# Side-chain edits to a minibinder against a Streptococcus suis phage protein

The target is a phage protein from Streptococcus suis, or possibly one domain of it. Its site combines a helical surface bearing aromatic and charged side chains with loop residues, including both ends of the chain.

Target sequence: MDASWVFSKAFELECQIKDWLDTSVSSSEPTLLPQAPADVVLKFEEYKLELAKYKKENPPLFSQDW

Starting design, a 93-residue minibinder: SLEEAEAEHEAKVERIANKAKIDIYDIINRAEAEGRLDEKTADRIRYAFGMALRDIEDVVRERGISAKKFEKKLYQLSQLAIAVIDEYERRAQ

Co-folded model of the target and the binder:
Amino acid sequence: MDASWVFSKAFELECQIKDWLDTSVSSSEPTLLPQAPADVVLKFEEYKLELAKYKKENPPLFSQDW
Amino acid sequence: SLEEAEAEHEAKVERIANKAKIDIYDIINRAEAEGRLDEKTADRIRYAFGMALRDIEDVVRERGISAKKFEKKLYQLSQLAIAVIDEYERRAQ
Repeated sequence: MDASWVFSKAFELECQIKDWLDTSVSSSEPTLLPQAPADVVLKFEEYKLELAKYKKENPPLFSQDW
Repeated sequence: SLEEAEAEHEAKVERIANKAKIDIYDIINRAEAEGRLDEKTADRIRYAFGMALRDIEDVVRERGISAKKFEKKLYQLSQLAIAVIDEYERRAQ
């Protein structure tokens, strides 16, 4: 995690919908719990777009951070 | 034996992870107690670092990262918590 994540739009959206996110399988590709309200479903779609944008702008270096 | 070595590594990973959780949450909790973070922001920061710690643990176990490298990575994560709190305060001014 980079400091830029905490201040990103993707993280802001994640915080708004986190009660409906299932991160148990993958935190990098979370899914939505069943029965999520319609407004949460719409925010999840926006979140996926912002997450893809964040990852493109902040690509991991070749596993060299270890 | 290989089984003994793997068990030893897992015990170290668990101990290191538990200590890191305590240390990182202490950083955030103290900042909240000092009035540097409101409750909502502190909750968001705890959530971010909890997920980051879980992600690091998963990689360590999946890739067999040494306990020494794992410990170094968690120290860096704790320093990141300090930096995030400082940056949040700067933006709130």

At the start, binder helix 2 lies against target Met1, Phe11, Glu14, Cys15 and Lys18, while helix 3 covers target Ala3, Val6 and Phe7. Both helices and their connecting loop meet target Trp66.

Every structure described here, and every gain, loss or unchanged outcome, is a computational estimate rather than a measurement. Each round edits the best design so far, and edits are carried forward only when they improve on it.

## 1. Val84Tyr/Glu87Gln

With Val84Tyr/Glu87Gln, predicted binding worsens greatly. On binder helix 3, Val84 originally sits against target Ala3, Val6 and Phe7, and Glu87 also meets that phenylalanine. The variant cannot be placed reliably, so its contacts are unknown. Tyrosine may be too large for the space that valine fills, but its effect cannot be separated from the glutamine's.

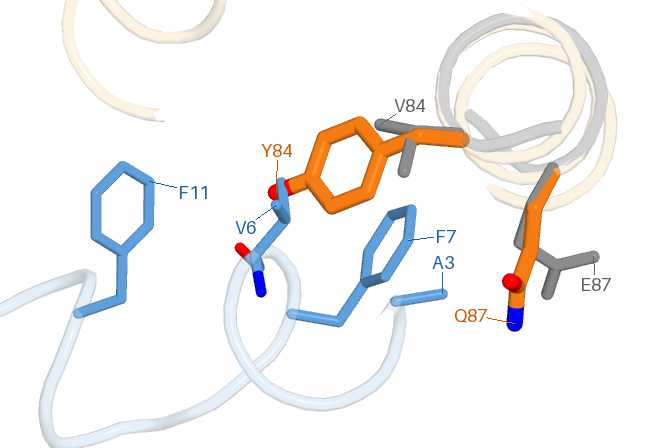
Val84Tyr/Glu87Gln laid onto the earlier design's pose, with old side chains gray, new ones orange, and target Ala3, Val6, Phe7 and Phe11 blue. Throughout, dashed lines are the polar contacts of just the one model drawn; the discussion ignores those that don't recur across predictions.

## 2. Ala52Leu/Glu87Ser

The Ala52Leu/Glu87Ser variant's engagement with the target is expected to fade sharply. On binder helix 2, Ala52 rests against target Met1, whereas leucine only grazes target Phe62 and Ser63. Binder Phe49 also loses Met1, and binder Ile56, Lys73 and Leu77 pick up Phe62. The new serine still reaches target Phe7. Leucine may crowd out the methionine, although either edit could be responsible.

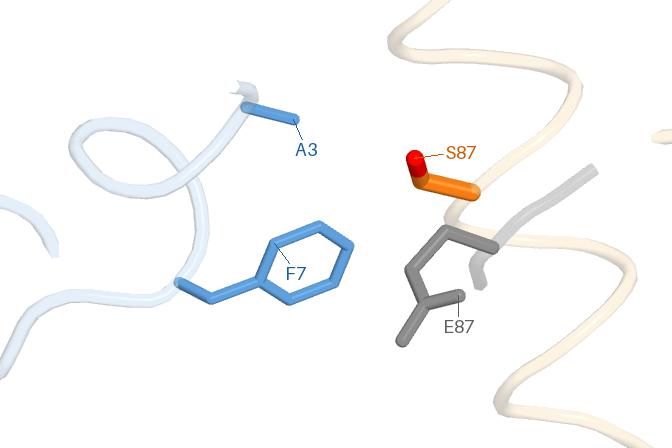
Glu87Ser with target Ala3 and Phe7.

## 3. Tyr88Phe

By the model's reckoning, Tyr88Phe binds about as well as the best design so far. The ring on binder helix 3 keeps its contact with target Phe7 and adds Val6. The tyrosine hydroxyl therefore seems dispensable, but removing it brings no clear benefit.

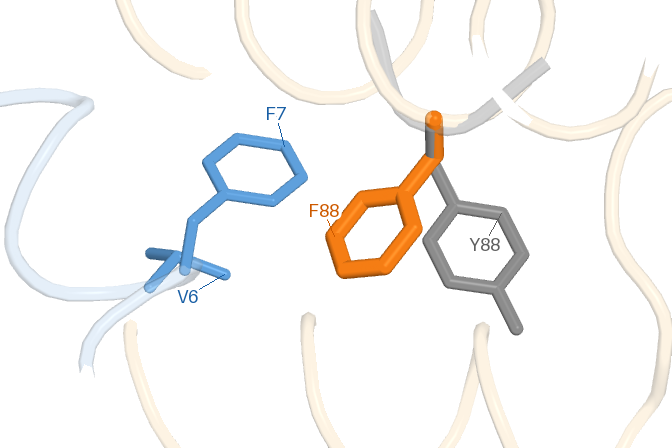
Tyr88Phe with target Val6 and Phe7.

## 4. Met51Arg

Predicted affinity for Met51Arg improves over the best design so far. On binder helix 2, methionine only brushes target Thr23. Arginine lies along target Glu14, forms a salt bridge with it, and hydrogen-bonds to both the backbone and side chain of target Ser27. These polar interactions plausibly outweigh the lost hydrogen bond between binder Arg54 and the backbone of target Thr23. Met51Arg is carried forward.

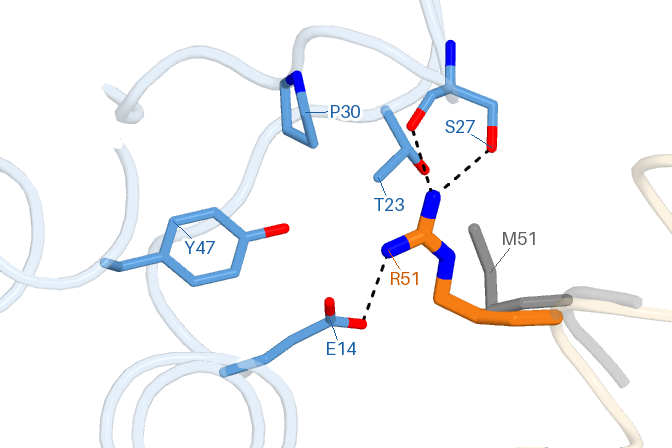
Met51Arg with target Glu14, Thr23, Ser27 and Pro30.

## 5. Asp55Leu

The edit here is Asp55Leu, and computed binding worsens. Asp55, on binder helix 2, hydrogen-bonds to target Ser27, whereas leucine can only lean against target Ser27 and Ser28. Binder Arg51 loses its bond to the Ser27 side chain and its packing against target Glu14. Although binder Asp58 gains a bond to Ser27, this serine-bearing loop appears to prefer a polar partner at position 55.

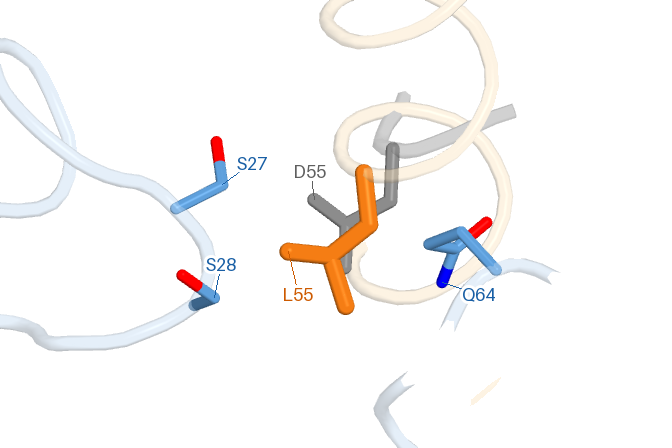
Asp55Leu with target Ser27, Ser28 and Gln64.

## 6. Arg44Leu

The Arg44Leu variant's hold on the target is predicted to weaken. Arg44, on binder helix 2, spans target Phe11 and Cys15, but leucine reaches only the cysteine. Binder Arg51 also stops packing against target Glu14. Greater hydrophobicity apparently does not compensate for less coverage of the aromatic ring.

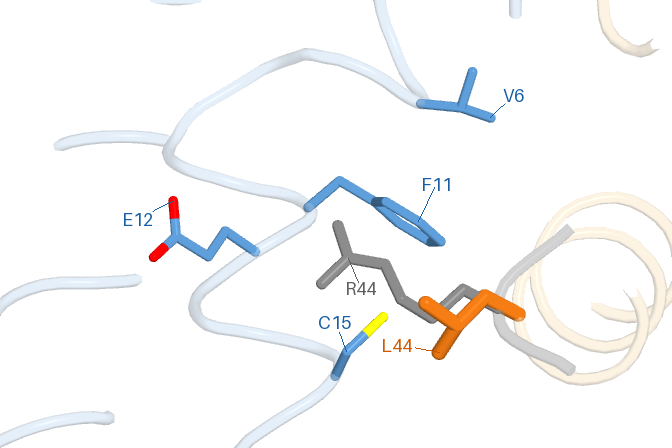
Arg44Leu with target Phe11, Glu12 and Cys15.

## 7. Arg44Glu/Lys73Leu

As modelled, Arg44Glu/Lys73Leu is a far weaker binder than the best design so far. Both binder positions keep their partners: target Phe11 and Cys15 for Glu44, and target Trp66 for Leu73 on helix 3. Binder Lys69 gains a hydrogen bond to the backbone of target Asp65. However, binder Tyr47 loses target Cys15, and binder Arg51 loses its packing against target Glu14 and its bond to the Ser27 backbone. Charge reversal near target Glu12 may be unfavorable, but neither edit is tested alone.

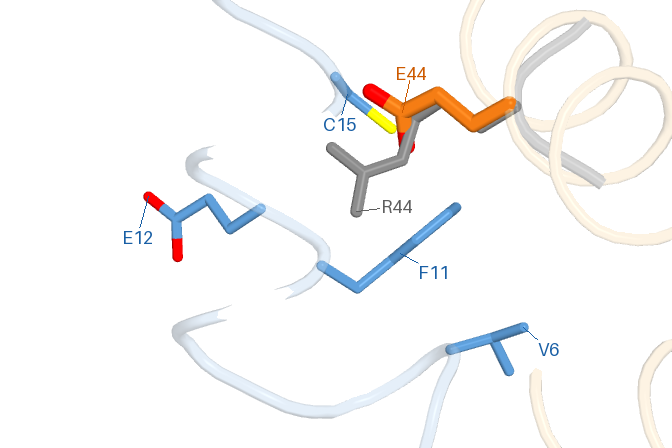
Arg44Glu with target Phe11, Glu12 and Cys15.

## 8. Ile56Tyr/Glu87Asp

Computed affinity for Ile56Tyr/Glu87Asp declines steeply from the best design so far. On binder helix 2, tyrosine retains isoleucine's contact with target Trp66, which now touches binder Phe70 and loses binder Val60. The shorter acid at position 87 shifts from target Phe7 to Ala3. The bulky ring may disturb the fit around the tryptophan, though the aspartate could share the cost.

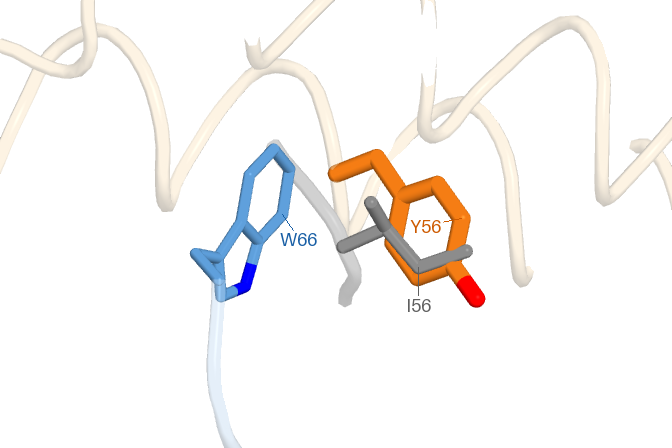
Ile56Tyr with target Trp66.

## 9. Val59Ala

With Val59Ala, predicted binding holds at about the same level. Valine on binder helix 2 sits against target Trp66, which alanine scarcely reaches. This contact seems to contribute little, perhaps because other binder side chains still surround the tryptophan.

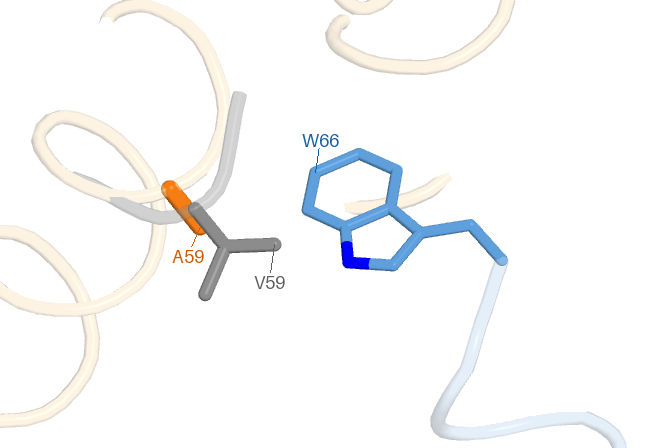
Val59Ala with target Trp66.

## 10. Glu87Asp

The Glu87Asp variant's engagement with the target is expected to fade. Aspartate keeps the charge and still touches target Phe7, while binder Arg51 shifts its packing from target Glu14 to Thr23. Glutamate's extra methylene may fit better against the aromatic ring, but the contacts offer no clear explanation.

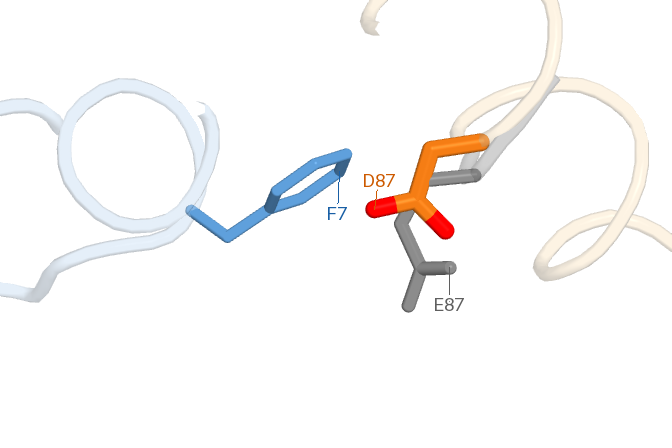
Glu87Asp with target Phe7.

## 11. Arg51Tyr

By the model's reckoning, Arg51Tyr binds far more weakly than the best design so far. The salt bridge to target Glu14 and the hydrogen bonds to target Ser27 disappear, leaving a ring that only skims target Thr23. Binder Asp55 also loses its bond to Ser27, while binder Val84 gains contact with target Phe7. Together with round 4, this suggests that position 51 needs arginine's charge and hydrogen-bond donors more than bulk.

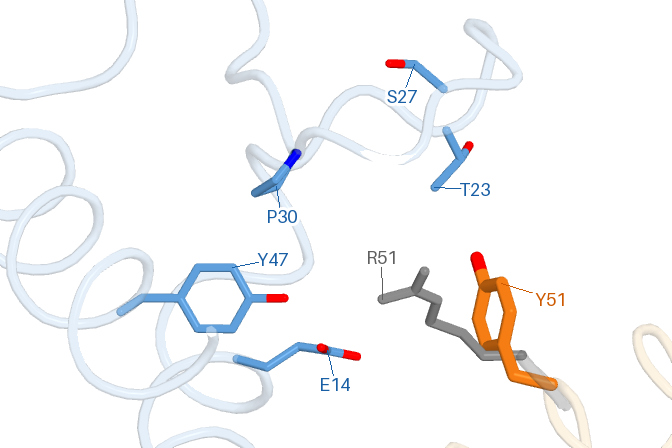
Arg51Tyr with target Glu14, Thr23, Ser27 and Pro30.

## 12. Arg91Ile

Predicted affinity for Arg91Ile shows no clear departure from the best design so far. Near the end of binder helix 3, either side chain contacts target Phe7, so the positive charge seems unnecessary. Binder Arg51 loses its packing against target Glu14 but keeps the salt bridge, suggesting that this packing loss alone does not explain the declines in other rounds.

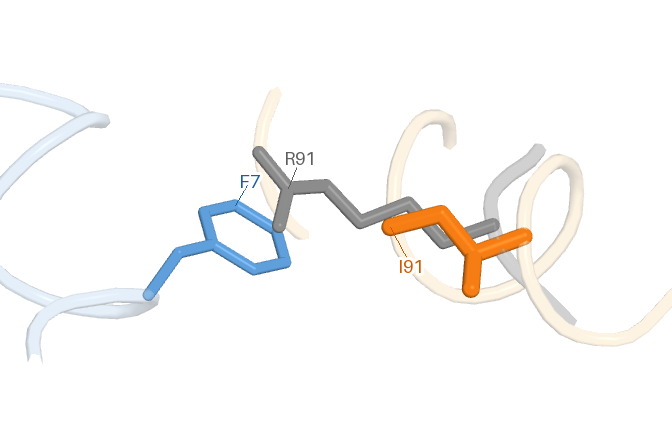
Arg91Ile with target Phe7.

## 13. Ala48Ser

The edit here is Ala48Ser, and computed binding worsens greatly. On binder helix 2, serine still touches target Phe11, as alanine does. Binder Arg51, however, loses its packing against target Glu14 and its bond to the side chain of target Ser27. A hydroxyl pressed against a nonpolar ring may give up water without finding a good replacement partner, which would make even this small edit costly.

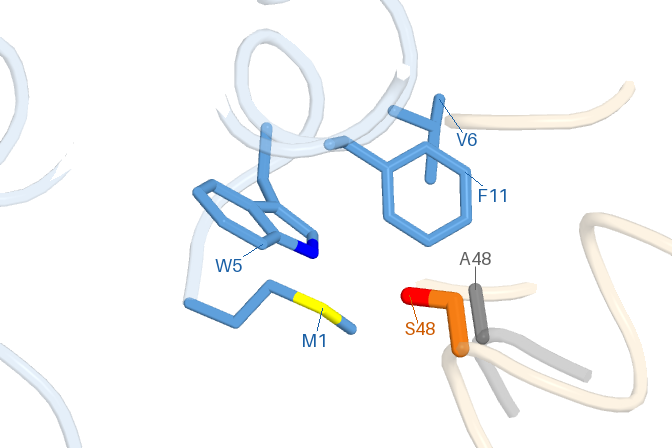
Ala48Ser with target Met1, Trp5, Val6 and Phe11.

## 14. Arg44Tyr/Leu80Phe

The Arg44Tyr/Leu80Phe variant's hold on the target is predicted to weaken sharply. Unlike arginine, binder Tyr44 misses target Cys15 and hardly meets Phe11. On binder helix 3, Phe80 keeps leucine's contacts with target Met1 and Asp2 but loses Ala3. Binder Phe49 parts from target Met1, while binder Tyr88 gains target Val6. Either new ring may fit poorly, and their effects cannot be separated.

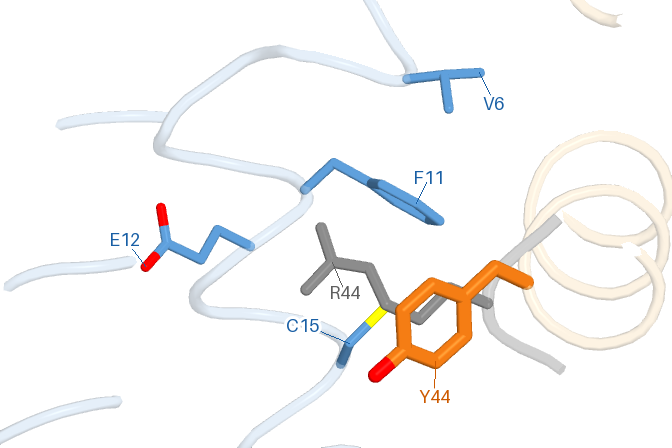
Arg44Tyr with target Val6, Phe11 and Cys15.

## 15. Lys19Arg

As modelled, Lys19Arg is about as good a binder as the best design so far. Neither side chain at this position on binder helix 1 makes a lasting contact with the target. Little effect is consistent with an exchange that preserves charge away from the interface.

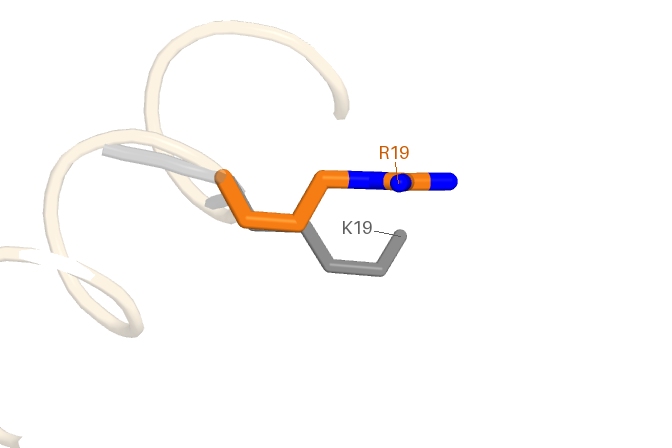
Lys19Arg, with no target residue near enough to be drawn.

## 16. Arg44Asn/Leu80Val

Computed affinity for Arg44Asn/Leu80Val improves over the best design so far. Asparagine preserves arginine's contacts with target Phe11 and Cys15. Valine keeps target Ala3 but gives up Met1 and Asp2, and binder Leu77 now meets that methionine. Binder Arg51 shifts its packing from target Glu14 to Thr23. The smaller side chains may let the surfaces settle together, although neither edit can be credited alone. Both are carried forward.

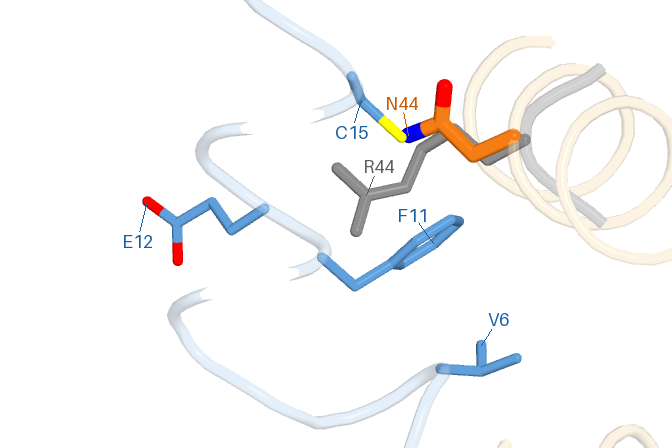
Arg44Asn with target Phe11, Glu12 and Cys15.

## 17. Tyr47Arg/Tyr88Leu

With Tyr47Arg/Tyr88Leu, predicted binding worsens greatly. Tyr47, on binder helix 2, lies across target Phe11, Glu14, Cys15 and Lys18 and hydrogen-bonds to the glutamate. Arginine forms a salt bridge with that glutamate, but loses Phe11 and Cys15 and brings its positive charge close to Lys18. Binder Arg51 also loses target Thr23 and Ser27, while binder Leu88 retains tyrosine's contact with target Phe7. Lost ring packing and charge repulsion are plausible causes, though the leucine may contribute.

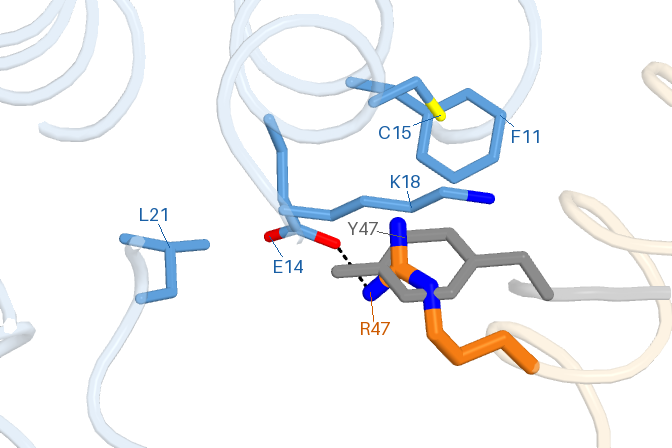
Tyr47Arg with target Phe11, Glu14, Cys15 and Lys18.

## 18. Asn44Arg/Glu87Asp

The Asn44Arg/Glu87Asp variant's engagement with the target is expected to fade. The restored arginine still covers target Phe11 and Cys15, and aspartate still meets target Phe7. Binder Arg51 loses its contact with target Thr23 and its bond to the side chain of target Ser27. Because Glu87Asp alone is unfavorable in round 10, this result does not establish that asparagine is better than arginine at position 44.

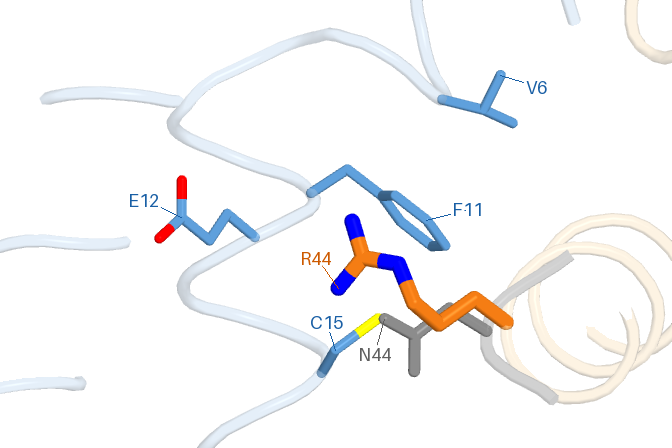
Asn44Arg with target Phe11, Glu12 and Cys15.

## The final design and what the predictions favor

The best design overall comes from round 16 and carries Arg44Asn/Met51Arg/Leu80Val. It is predicted to bind far better than the starting design, and its interface is modelled with confidence.

Final sequence: SLEEAEAEHEAKVERIANKAKIDIYDIINRAEAEGRLDEKTADNIRYAFGRALRDIEDVVRERGISAKKFEKKLYQLSQVAIAVIDEYERRAQ

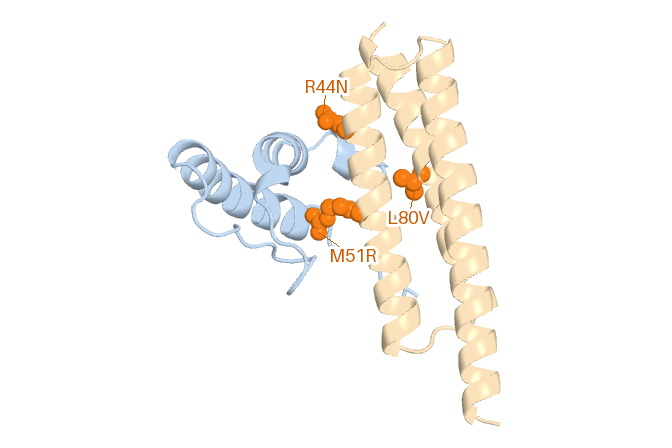
The whole final complex, with the target pale blue, the binder pale orange and the side chains that differ from the start as orange spheres.

The predictions favor a polar network on binder helix 2. Arginine at position 51, the clearest single gain, links target Glu14 and Ser27 and outperforms both methionine and tyrosine. Binder Asp55 also hydrogen-bonds to that serine and fares better than leucine.

Around this network, the predictions favor closely fitted packing. Target Phe11 is covered by binder Asn44, the aromatic Tyr47 and the small, nonpolar Ala48. Target Met1 meets binder Ala48, Phe49, Ala52 and Leu77, while the compact binder Val80 and Val84 cover target Ala3. Beside target Phe7, binder position 87 does better with glutamate than aspartate, whereas position 88 tolerates phenylalanine and position 91 isoleucine. Target Trp66 rests among the aliphatic groups of binder Ile56, Val59, Val60, Ile65 and Lys73, of which Val59 can shrink to alanine at little predicted cost.

Binder edits to avoid include serine at 48, leucine at 44 or 55, tyrosine at 51 and aspartate at 87. With less certainty, because they come only in paired edits, the predictions also disfavor glutamate or tyrosine at 44, arginine at 47 beside target Lys18, and added bulk at 52, 56, 80 or 84.